Holding a Greasy Strand Surface Ringed with Charge: A Nanobody Against the ATP Synthase Epsilon Subunit

The target is the epsilon subunit of a bacterial F0F1 ATP synthase, part of the rotary stalk of the enzyme that makes ATP. The binder is a nanobody, a single antibody domain that meets its target mainly through loops called CDRs. The site poses a mixed chemical problem. Its strands present leucine, isoleucine, valine and phenylalanine side chains, which favor greasy partners, but arginine and lysines stand among them, and acidic residues lie nearby. A good binder must cover the greasy surface, answer the charges, and pair with exposed strand backbone. All structures and outcomes here are computed, not measured, and experiments could disagree with them.

The target sequence is: MSHAKAANLHLTFSTPAGSVFDDRVEAVFCKALDGHMALYKGHAPLLSVLSKGLLRLMLPGKDEPVIYETHEGILSVRPHKVKIFSTHAVLFDEDTVTDPHPSTYVW
The starting nanobody sequence is: QVQLQESGGGLVQAGGSLRLSCAASGGIDDRYVMAWFRQAPGKAREFAAGILLKFSFTDYEDSVKGRFTISRDNAKNTMYLQMNSLKPEDTAVYYCAAVLLRGSIRMLDEGSYAYWGKGTQVTVSS

Computed backbone of the complex, before any changes:
Amino acid sequence: MSHAKAANLHLTFSTPAGSVFDDRVEAVFCKALDGHMALYKGHAPLLSVLSKGLLRLMLPGKDEPVIYETHEGILSVRPHKVKIFSTHAVLFDEDTVTDPHPSTYVW
Amino acid sequence: QVQLQESGGGLVQAGGSLRLSCAASGGIDDRYVMAWFRQAPGKAREFAAGILLKFSFTDYEDSVKGRFTISRDNAKNTMYLQMNSLKPEDTAVYYCAAVLLRGSIRMLDEGSYAYWGKGTQVTVSS
């Protein structure tokens, strides 16, 4: 993807092992300590504790979300950028792109 | 009960460096968000950098990213701001702030912070 995308929200998602995801998204759905959150462009700045649970990423031009199972972490929200850190992440392959990898996807 | 004390401000030429310190007392631990805010002459006080030791989290405003580094020494209960490649527009009073993170906060909003230092002046000359 060289440029021409009007997506206005960027997600960086990392663990102690490194970067897990670093690209544009249309939406991020996650479980914060205060409850479930849906994050789109334009959300006011917020720092929140991320609960263990599913992290769902809606990607530009795709109908199926990319889903990670995460541990506890931290969520930092800006109008055009979301930063997520979790102590562990595994790609959840049931309702995501067809990747039958049996291995844990820790990055 | 929690008290914050800044030090390390001063006069420096553009391109130079300073290191600010914020000594904390009264029971601050790794669940606290600590932050540096700054107030330039005639401007509102604004967020510059924040840190939460739990999860090794740091964040910066775009104007200082890459030049400033926030860190915290939990054993000494002291937060630092290393400021490199200083510019005249960095001239401001720098304030240390802290709040316990219970669920979520608006980290860029000064109103989220419960404890404040008195500030230290940083002046960057051309």

Numbering runs sequentially along each chain as shown, not by an antibody scheme. In the starting design, CDR2 supplies L52, F55 and F57, which cover target residues around I74, while D59 forms salt bridges with target R78 and K83. CDR3 lies along target residues L46 to V49. There, G103 and I105 pair backbone to backbone with V49 and L47, S104 hydrogen-bonds to D34, and L101, M107 and L108 add greasy contact. This design is the first running best.

1. The first design changes D to N at position 59, G to R at position 103 and S to Y at position 104. In the running best, D59 bridges target R78 and K83, G103 makes backbone hydrogen bonds to S48 and V49, and S104 hydrogen-bonds to D34 and rests on L46 and S48. The binder is likely far looser than the running best, which stays as it was. The model cannot place this variant reliably, so its new contacts are unknown. One plausible factor is that asparagine has no negative charge to offer R78 and K83, though the three changes cannot be separated.

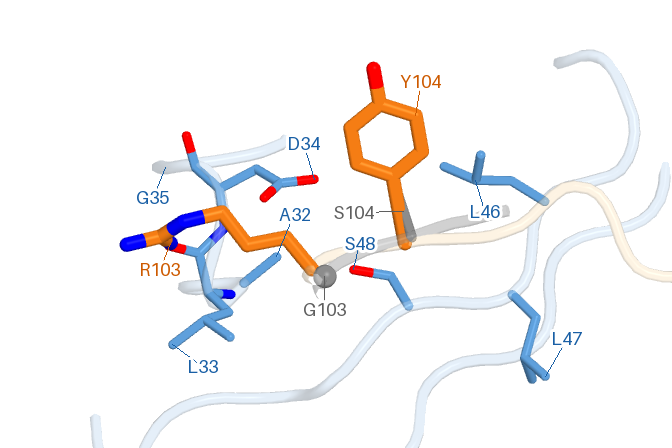
Close-up of the changes G to R at position 103 and S to Y at position 104, laid onto the earlier design's pose, with the old side chains gray, the new ones orange, and target residues including D34, L46, L47 and S48 blue. Only one of the repeated predictions is pictured each time, with dashes for its possible hydrogen bonds; the text counts only contacts that most of the models share.

2. The next design changes F to M at position 55, D to W at position 59 and L to W at position 108. F55 covers a broad patch of the target (E72, G73, I74, F85 and T87), D59 holds its two salt bridges, and L108 touches P45 and R78. After these changes, the binder is expected to show a large loss in affinity relative to the running best, which is kept. No dependable arrangement of the new side chains emerges. Tryptophan at position 59 again removes the negative charge facing R78 and K83, which may contribute.

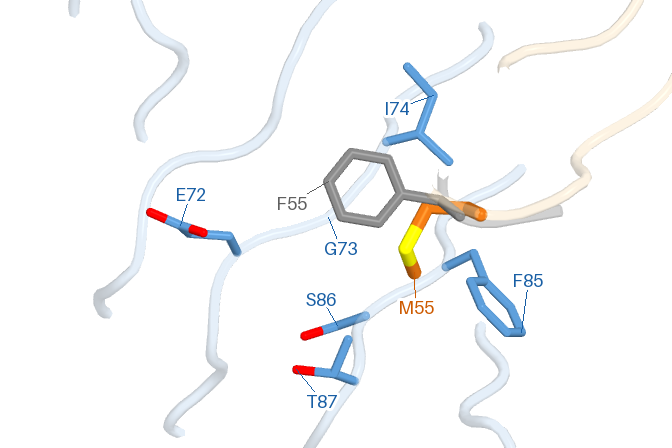
Close-up of the change F to M at position 55, with target residues E72, G73, I74, F85 and T87.

3. Here the changes are L to I at position 52, F to Y at position 55 and R to V at position 106. L52 sits on target I74, F55 covers its broad patch, and R106 only skims P45 and L46. The complex between the target and this variant is predicted to bind far less tightly than the running best, so none of the changes is carried forward. The predicted structure is too uncertain to show what replaced the old contacts. Tyrosine keeps the ring at position 55 but adds a polar hydroxyl, which may suit the greasy part of that patch less well.

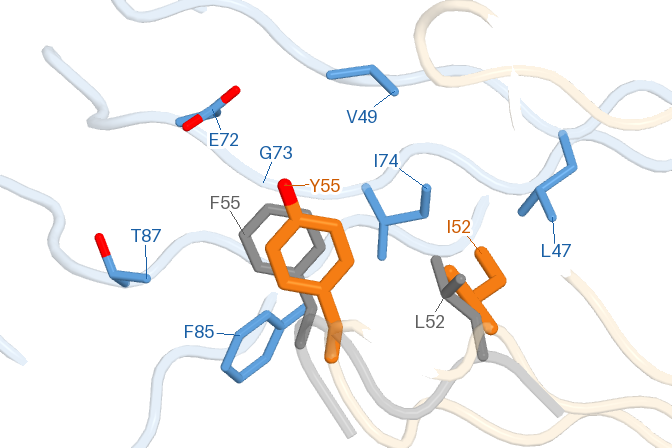
Close-up of the changes F to Y at position 55 and L to I at position 52, laid onto the earlier design's pose, with target residues including E72, I74, F85 and T87.

4. This design works entirely in CDR3, with G to F at position 103, S to T at position 104 and I to G at position 105. G103 and I105 pair with the backbone of target V49 and L47, I105 also rests its side chain on L47, and S104 reaches D34. The binder is likely much looser than the running best, which is unchanged. The new contacts cannot be read with any trust. Glycine at position 105 has no side chain to cover L47, a likely cost, but the effect of F103 cannot be judged from this combination.

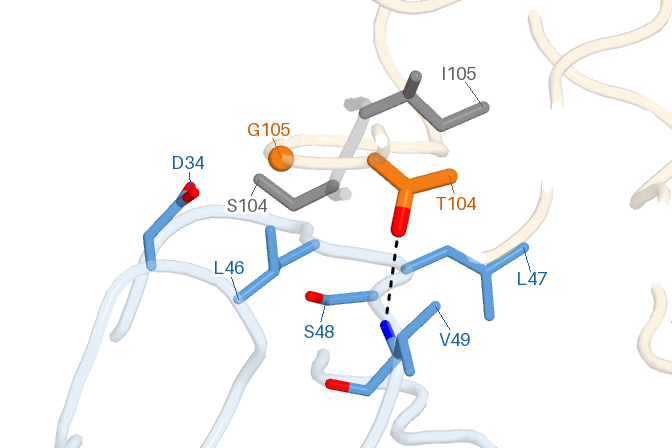
Close-up of the changes S to T at position 104 and I to G at position 105, with target residues D34, L46, L47, S48 and V49.

5. The changes are F to W at position 57, L to D at position 101 and R to Y at position 102. F57 lies on target L47, I74 and S76, L101 covers V49, and R102 makes only slight contact with L33. After these changes, the binder is expected to show a marked loss in affinity relative to the running best, and the starting design stands. The variant's own interface remains unresolved. Aspartate at position 101 would set a charge against greasy V49, a probable penalty.

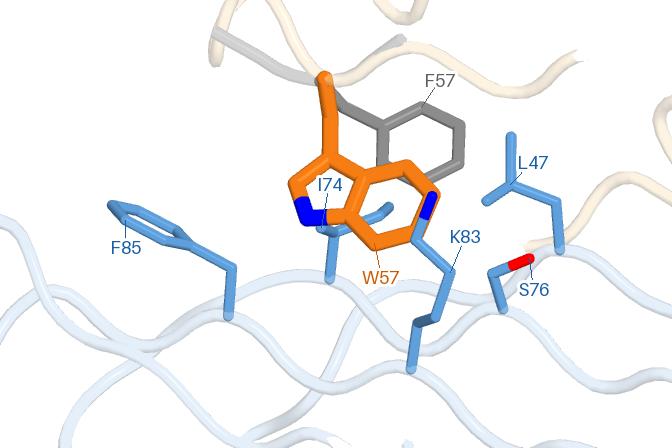
Close-up of the change F to W at position 57, laid onto the earlier design's pose, with target residues L47, I74, S76, K83 and F85.

6. Next come L to P at position 101, R to I at position 102 and I to L at position 105. The old L101 touches target V49, R102 lies near L33, and I105 both pairs with the L47 backbone and covers its side chain. The complex of this variant with the target is predicted to be far weaker than the running best, which remains in place. The model offers no trustworthy view of the new contacts. Proline restricts the backbone, which may disturb a loop that relies on backbone pairing.

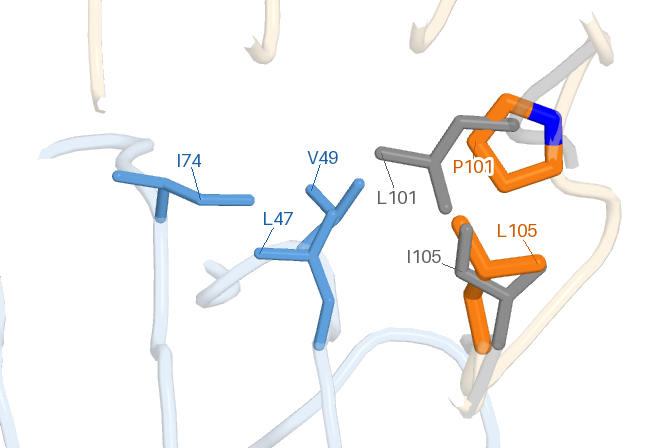
Close-up of the changes I to L at position 105 and L to P at position 101, with target residues L47, V49 and I74.

7. Two CDR2 aromatics change together, F to L at position 55 and F to Y at position 57, along with R to M at position 102. F55 spans target residues E72 to I74 plus F85 and T87, F57 covers L47, I74 and S76, and R102 is peripheral, near L33. The binder is likely far looser than the running best, and the changes are dropped. Where the new side chains settle is unclear. Leucine lacks the flat, wide ring of phenylalanine, so position 55 may cover less of its patch.

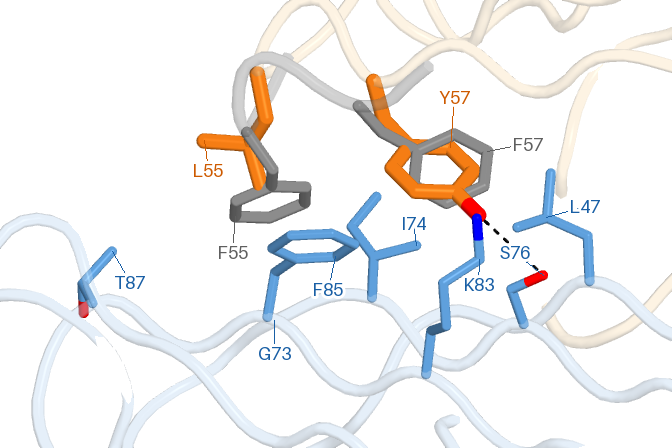
Close-up of the changes F to Y at position 57 and F to L at position 55, with target residues including L47, I74, F85 and T87.

8. This design combines L to A at position 101, G to N at position 103 and R to F at position 106. L101 rests on target V49, G103 bonds through its backbone to S48 and V49, and R106 lies loosely by P45 and L46. After these changes, the binder is expected to show a severe loss in affinity relative to the running best, which is retained. Its contacts cannot be assigned. Alanine is much smaller than leucine and would leave V49 less covered, one possible reason among three changes.

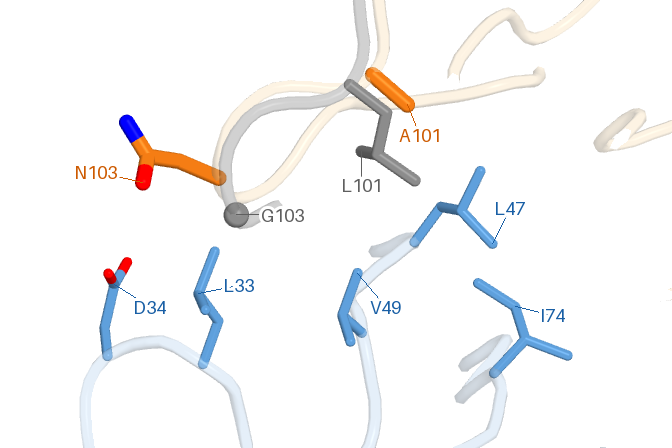
Close-up of the changes G to N at position 103 and L to A at position 101, with target residues L33, D34, L47, V49 and I74.

9. The changes are F to N at position 55, R to F at position 106 and M to T at position 107. F55 covers its wide patch around target I74 and F85, R106 has slight contact with P45 and L46, and M107 sits on L47. The complex between the target and this variant is predicted to bind far less tightly than the running best, so the starting design continues. The model does not settle on a usable structure. Asparagine is small and polar, a poor chemical match for I74 and F85, which probably matters.

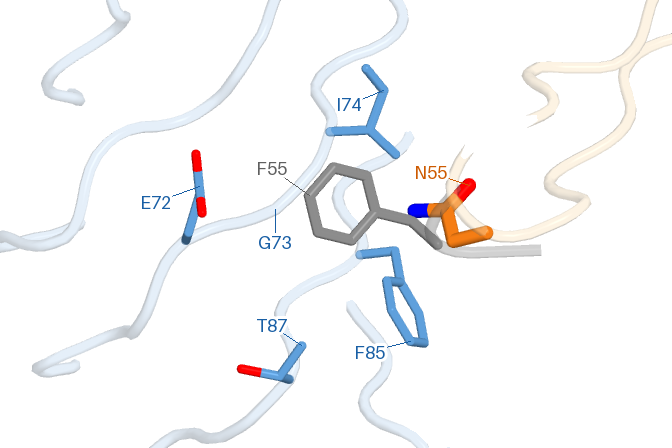
Close-up of the change F to N at position 55, laid onto the earlier design's pose, with target residues E72, G73, I74, F85 and T87.

10. Three CDR3 positions change, with L to R at position 101, G to F at position 103 and I to P at position 105. L101 covers target V49, while G103 and I105 provide the backbone pairing to V49 and L47. The binder is likely far looser than the running best, which is kept intact. Its new contacts stay undetermined. Arginine at position 101 would bring a positive charge to a greasy contact, a plausible cost, and F103 again arrives with other disruptive changes.

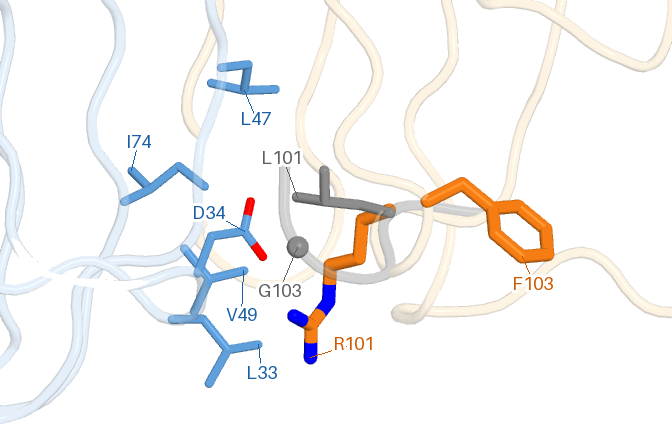
Close-up of the changes L to R at position 101 and G to F at position 103, laid onto the earlier design's pose, with target residues L33, D34, L47, V49 and I74.

11. The changes are F to L at position 55, S to A at position 104 and L to I at position 108. F55 covers target residues around I74 and F85, S104 hydrogen-bonds to D34 and touches L46 and S48, and L108 rests on P45 and R78. After these changes, the binder is expected to show a large loss in affinity relative to the running best, and nothing is carried forward. The replacement contacts cannot be seen reliably. Alanine has no hydroxyl with which to keep the bond to D34, which may be part of the loss.

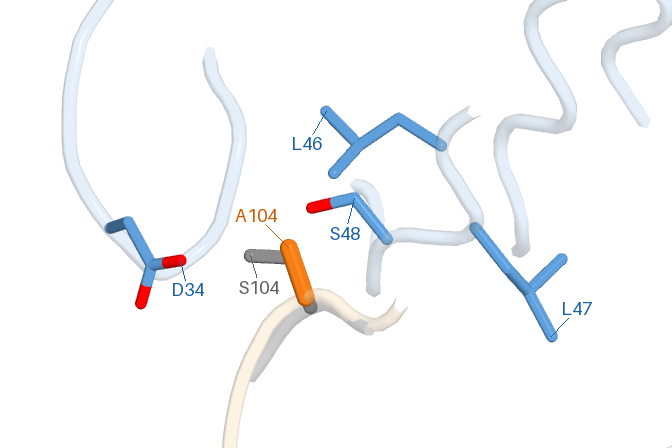
Close-up of the change S to A at position 104, laid onto the earlier design's pose, with target residues D34, L46, L47 and S48.

12. This design carries F to N at position 57, S to G at position 104 and L to I at position 108. F57 lies on target L47, I74 and S76, S104 bonds to D34, and L108 contacts P45 and R78. The complex of this variant is predicted to hold far less tightly than the running best, so the starting design stays. Again the modelled interface is too uncertain to interpret. Asparagine would replace a greasy ring with a polar side chain beside L47 and I74, a likely disadvantage.

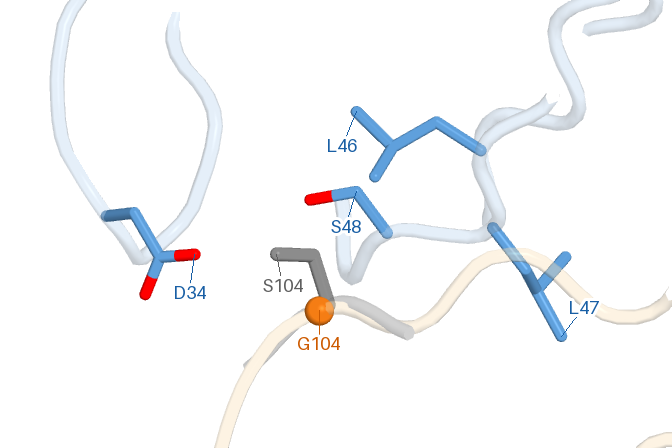
Close-up of the change S to G at position 104, laid onto the earlier design's pose, with target residues D34, L46, L47 and S48.

13. The changes are all modest in size, with V to S at position 33, G to A at position 103 and S to T at position 104. V33, in CDR1, lies just within reach of target L47, G103 makes its backbone bonds to S48 and V49, and S104 bonds to D34. The binder is likely far looser than the running best, which does not change. With no reliable placement of the variant, the contacts do not explain why such small changes should cost so much.

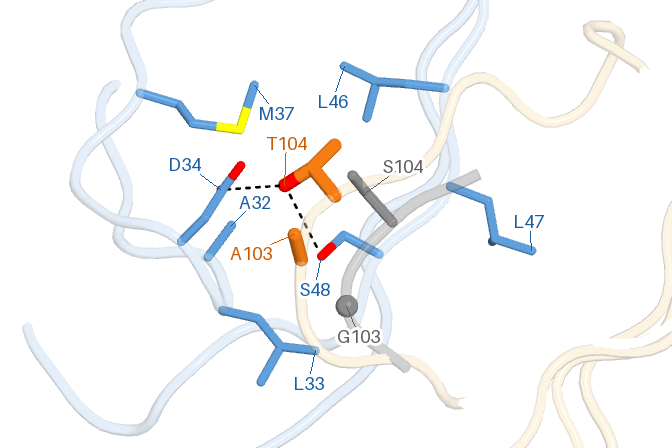
Close-up of the changes S to T at position 104 and G to A at position 103, with target residues including L33, D34, L46, L47 and S48.

14. Here L becomes V at position 52, T becomes Y at position 58 and M becomes I at position 107. L52 sits on target I74, T58 makes a backbone hydrogen bond to K83, and M107 covers L47. After these changes, the binder is expected to show a gain in affinity over the running best, so all three are carried forward. V52 now touches L47 as well as I74, Y58 keeps the backbone bond, and I107 still covers L47. Elsewhere, V33 gains L47, F57 trades L47 for F85, and D62 forms a salt bridge with K81, while D59 loses K83 and G103 loses S48. The fuller greasy contact around L47 may help, but no single change can be credited.

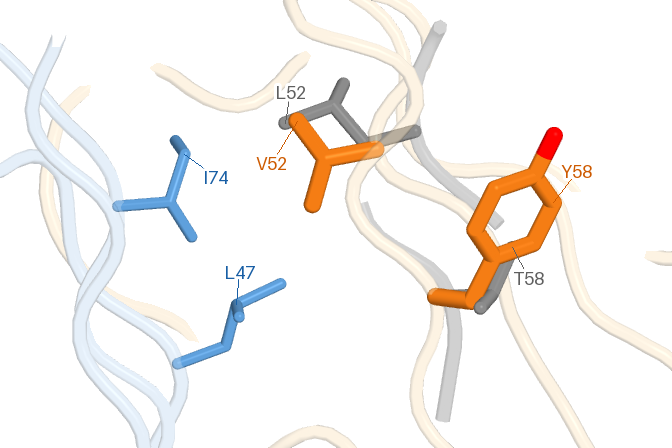
Close-up of the changes L to V at position 52 and T to Y at position 58, with target residues L47 and I74.

15. On that new background, G becomes F at position 103, R becomes P at position 106 and I becomes Y at position 107. G103 pairs with the backbone of target V49, R106 grazes P45, and I107 covers L47. The complex between the target and this variant is predicted to bind more tightly than the running best, and these changes too are carried forward. F103 keeps the V49 pairing and adds contact with L33 and D34. Y107 touches P45, L46, L47 and S76 and hydrogen-bonds to R78, while P106 remains marginal. F57 regains L47 and reaches L75, and L101 gains L47, although D59 loses a bond to S76 and S104 loses D34. Tyrosine's mix of ring and hydroxyl plausibly suits a spot that is both greasy and polar.

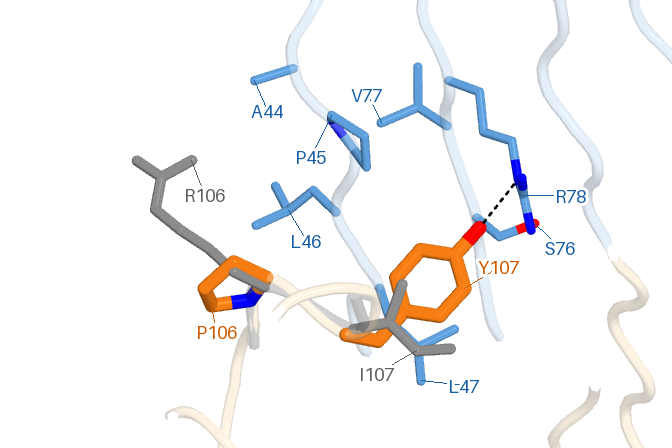
Close-up of the changes I to Y at position 107 and R to P at position 106, with target residues including P45, L46, L47, S76 and R78.

16. This design changes V to L at position 52 and Y to T at position 58, restoring the starting residues there, and adds R to S at position 102. V52 touches target L47 and I74, Y58 makes a backbone bond to K83, and R102 lies near L33 and V49. The binder is likely looser than the running best, which keeps V52, Y58 and R102. L52 touches only I74, T58 keeps its backbone bond, and S102 is as marginal as R102. K54 loses its salt bridge with E72, and F57 loses L75 and K83. The reduced greasy contact is a reasonable, though unproven, explanation.

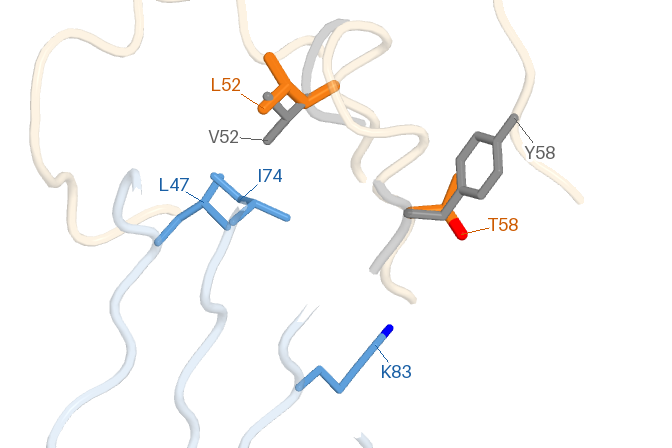
Close-up of the changes V to L at position 52 and Y to T at position 58, with target residues L47, I74 and K83.

17. The changes are F to Y at position 55, F to L at position 57 and R to F at position 102. F55 covers target E72, G73, I74, F85 and T87, F57 now spans L47, I74 to S76 and K83 to F85, and R102 lies near L33 and V49. After these changes, the binder is expected to show a loss in affinity relative to the running best, so none is kept. Y55 loses E72, and L57 keeps only I74 and F85. F102 gains L33, D59 regains K83 and S104 regains D34, but F103 loses L33 and its V49 pairing, and D62 loses K81. The smaller, ringless leucine probably accounts for the shrunken contact at position 57.

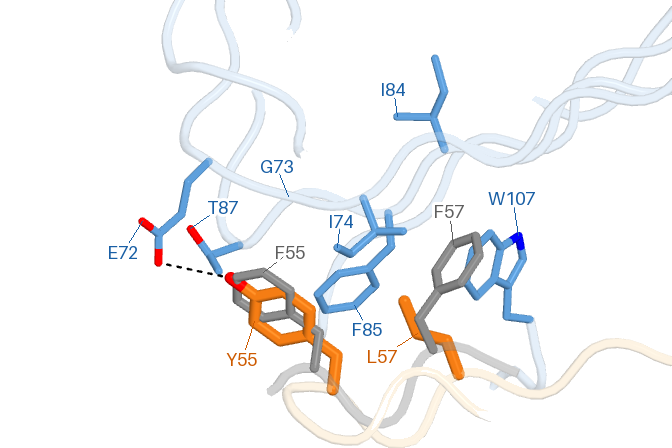
Close-up of the changes F to Y at position 55 and F to L at position 57, with target residues including I74, I84, F85 and T87.

The overall best is the design from paragraph 15. It differs from the start by V52, Y58, F103, P106 and Y107, and is predicted to bind far more tightly than the start.

The final nanobody sequence is: QVQLQESGGGLVQAGGSLRLSCAASGGIDDRYVMAWFRQAPGKAREFAAGIVLKFSFYDYEDSVKGRFTISRDNAKNTMYLQMNSLKPEDTAVYYCAAVLLRFSIPYLDEGSYAYWGKGTQVTVSS

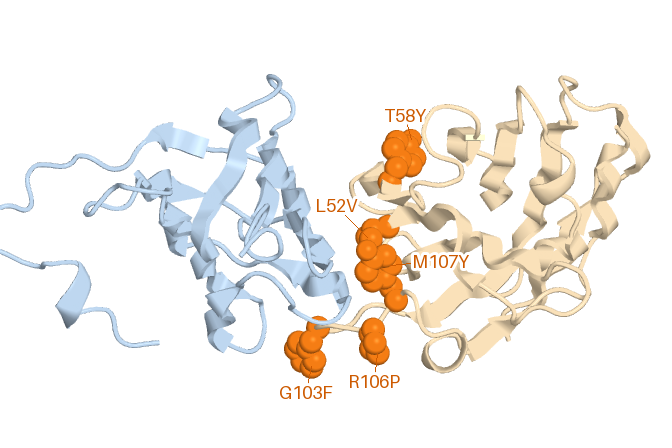
The whole final complex, with the target pale blue, the binder pale orange, and the side chains that differ from the start as orange spheres.

What does this target want from a binder? The predictions favor a broad greasy surface in CDR2. Phenylalanine at positions 55 and 57 covers target residues from L47 through I74 to F85, and every design that replaces either one is predicted to be weaker, even with tyrosine, though always alongside other changes. Position 52 favors a compact greasy residue. Valine does best, but the isoleucine tried there came with other changes and cannot be judged alone.

In CDR3, the predictions favor keeping L101, S104, I105 and L108, since every design that alters them falls behind. Avoiding charge at position 101, and proline or glycine at position 105, is a sensible precaution rather than a proven rule. Position 103 is more subtle: phenylalanine appears in both weaker and stronger designs, so its value seems to depend on its surroundings. Position 107 favors tyrosine, which meets the greasy residues near L47 and also bonds to R78.

The target's positive charges call for acidic partners. D59 and E61 face R78 and D62 faces K81, while K54 answers the acidic E72. Both designs that remove the charge at position 59 are predicted to be much weaker, again in combination. K65 lies close to K81 with like charge, so more positive charge there is best avoided. Changes at position 102, which has little contact, never accompany a predicted gain, so there is no case yet for altering it.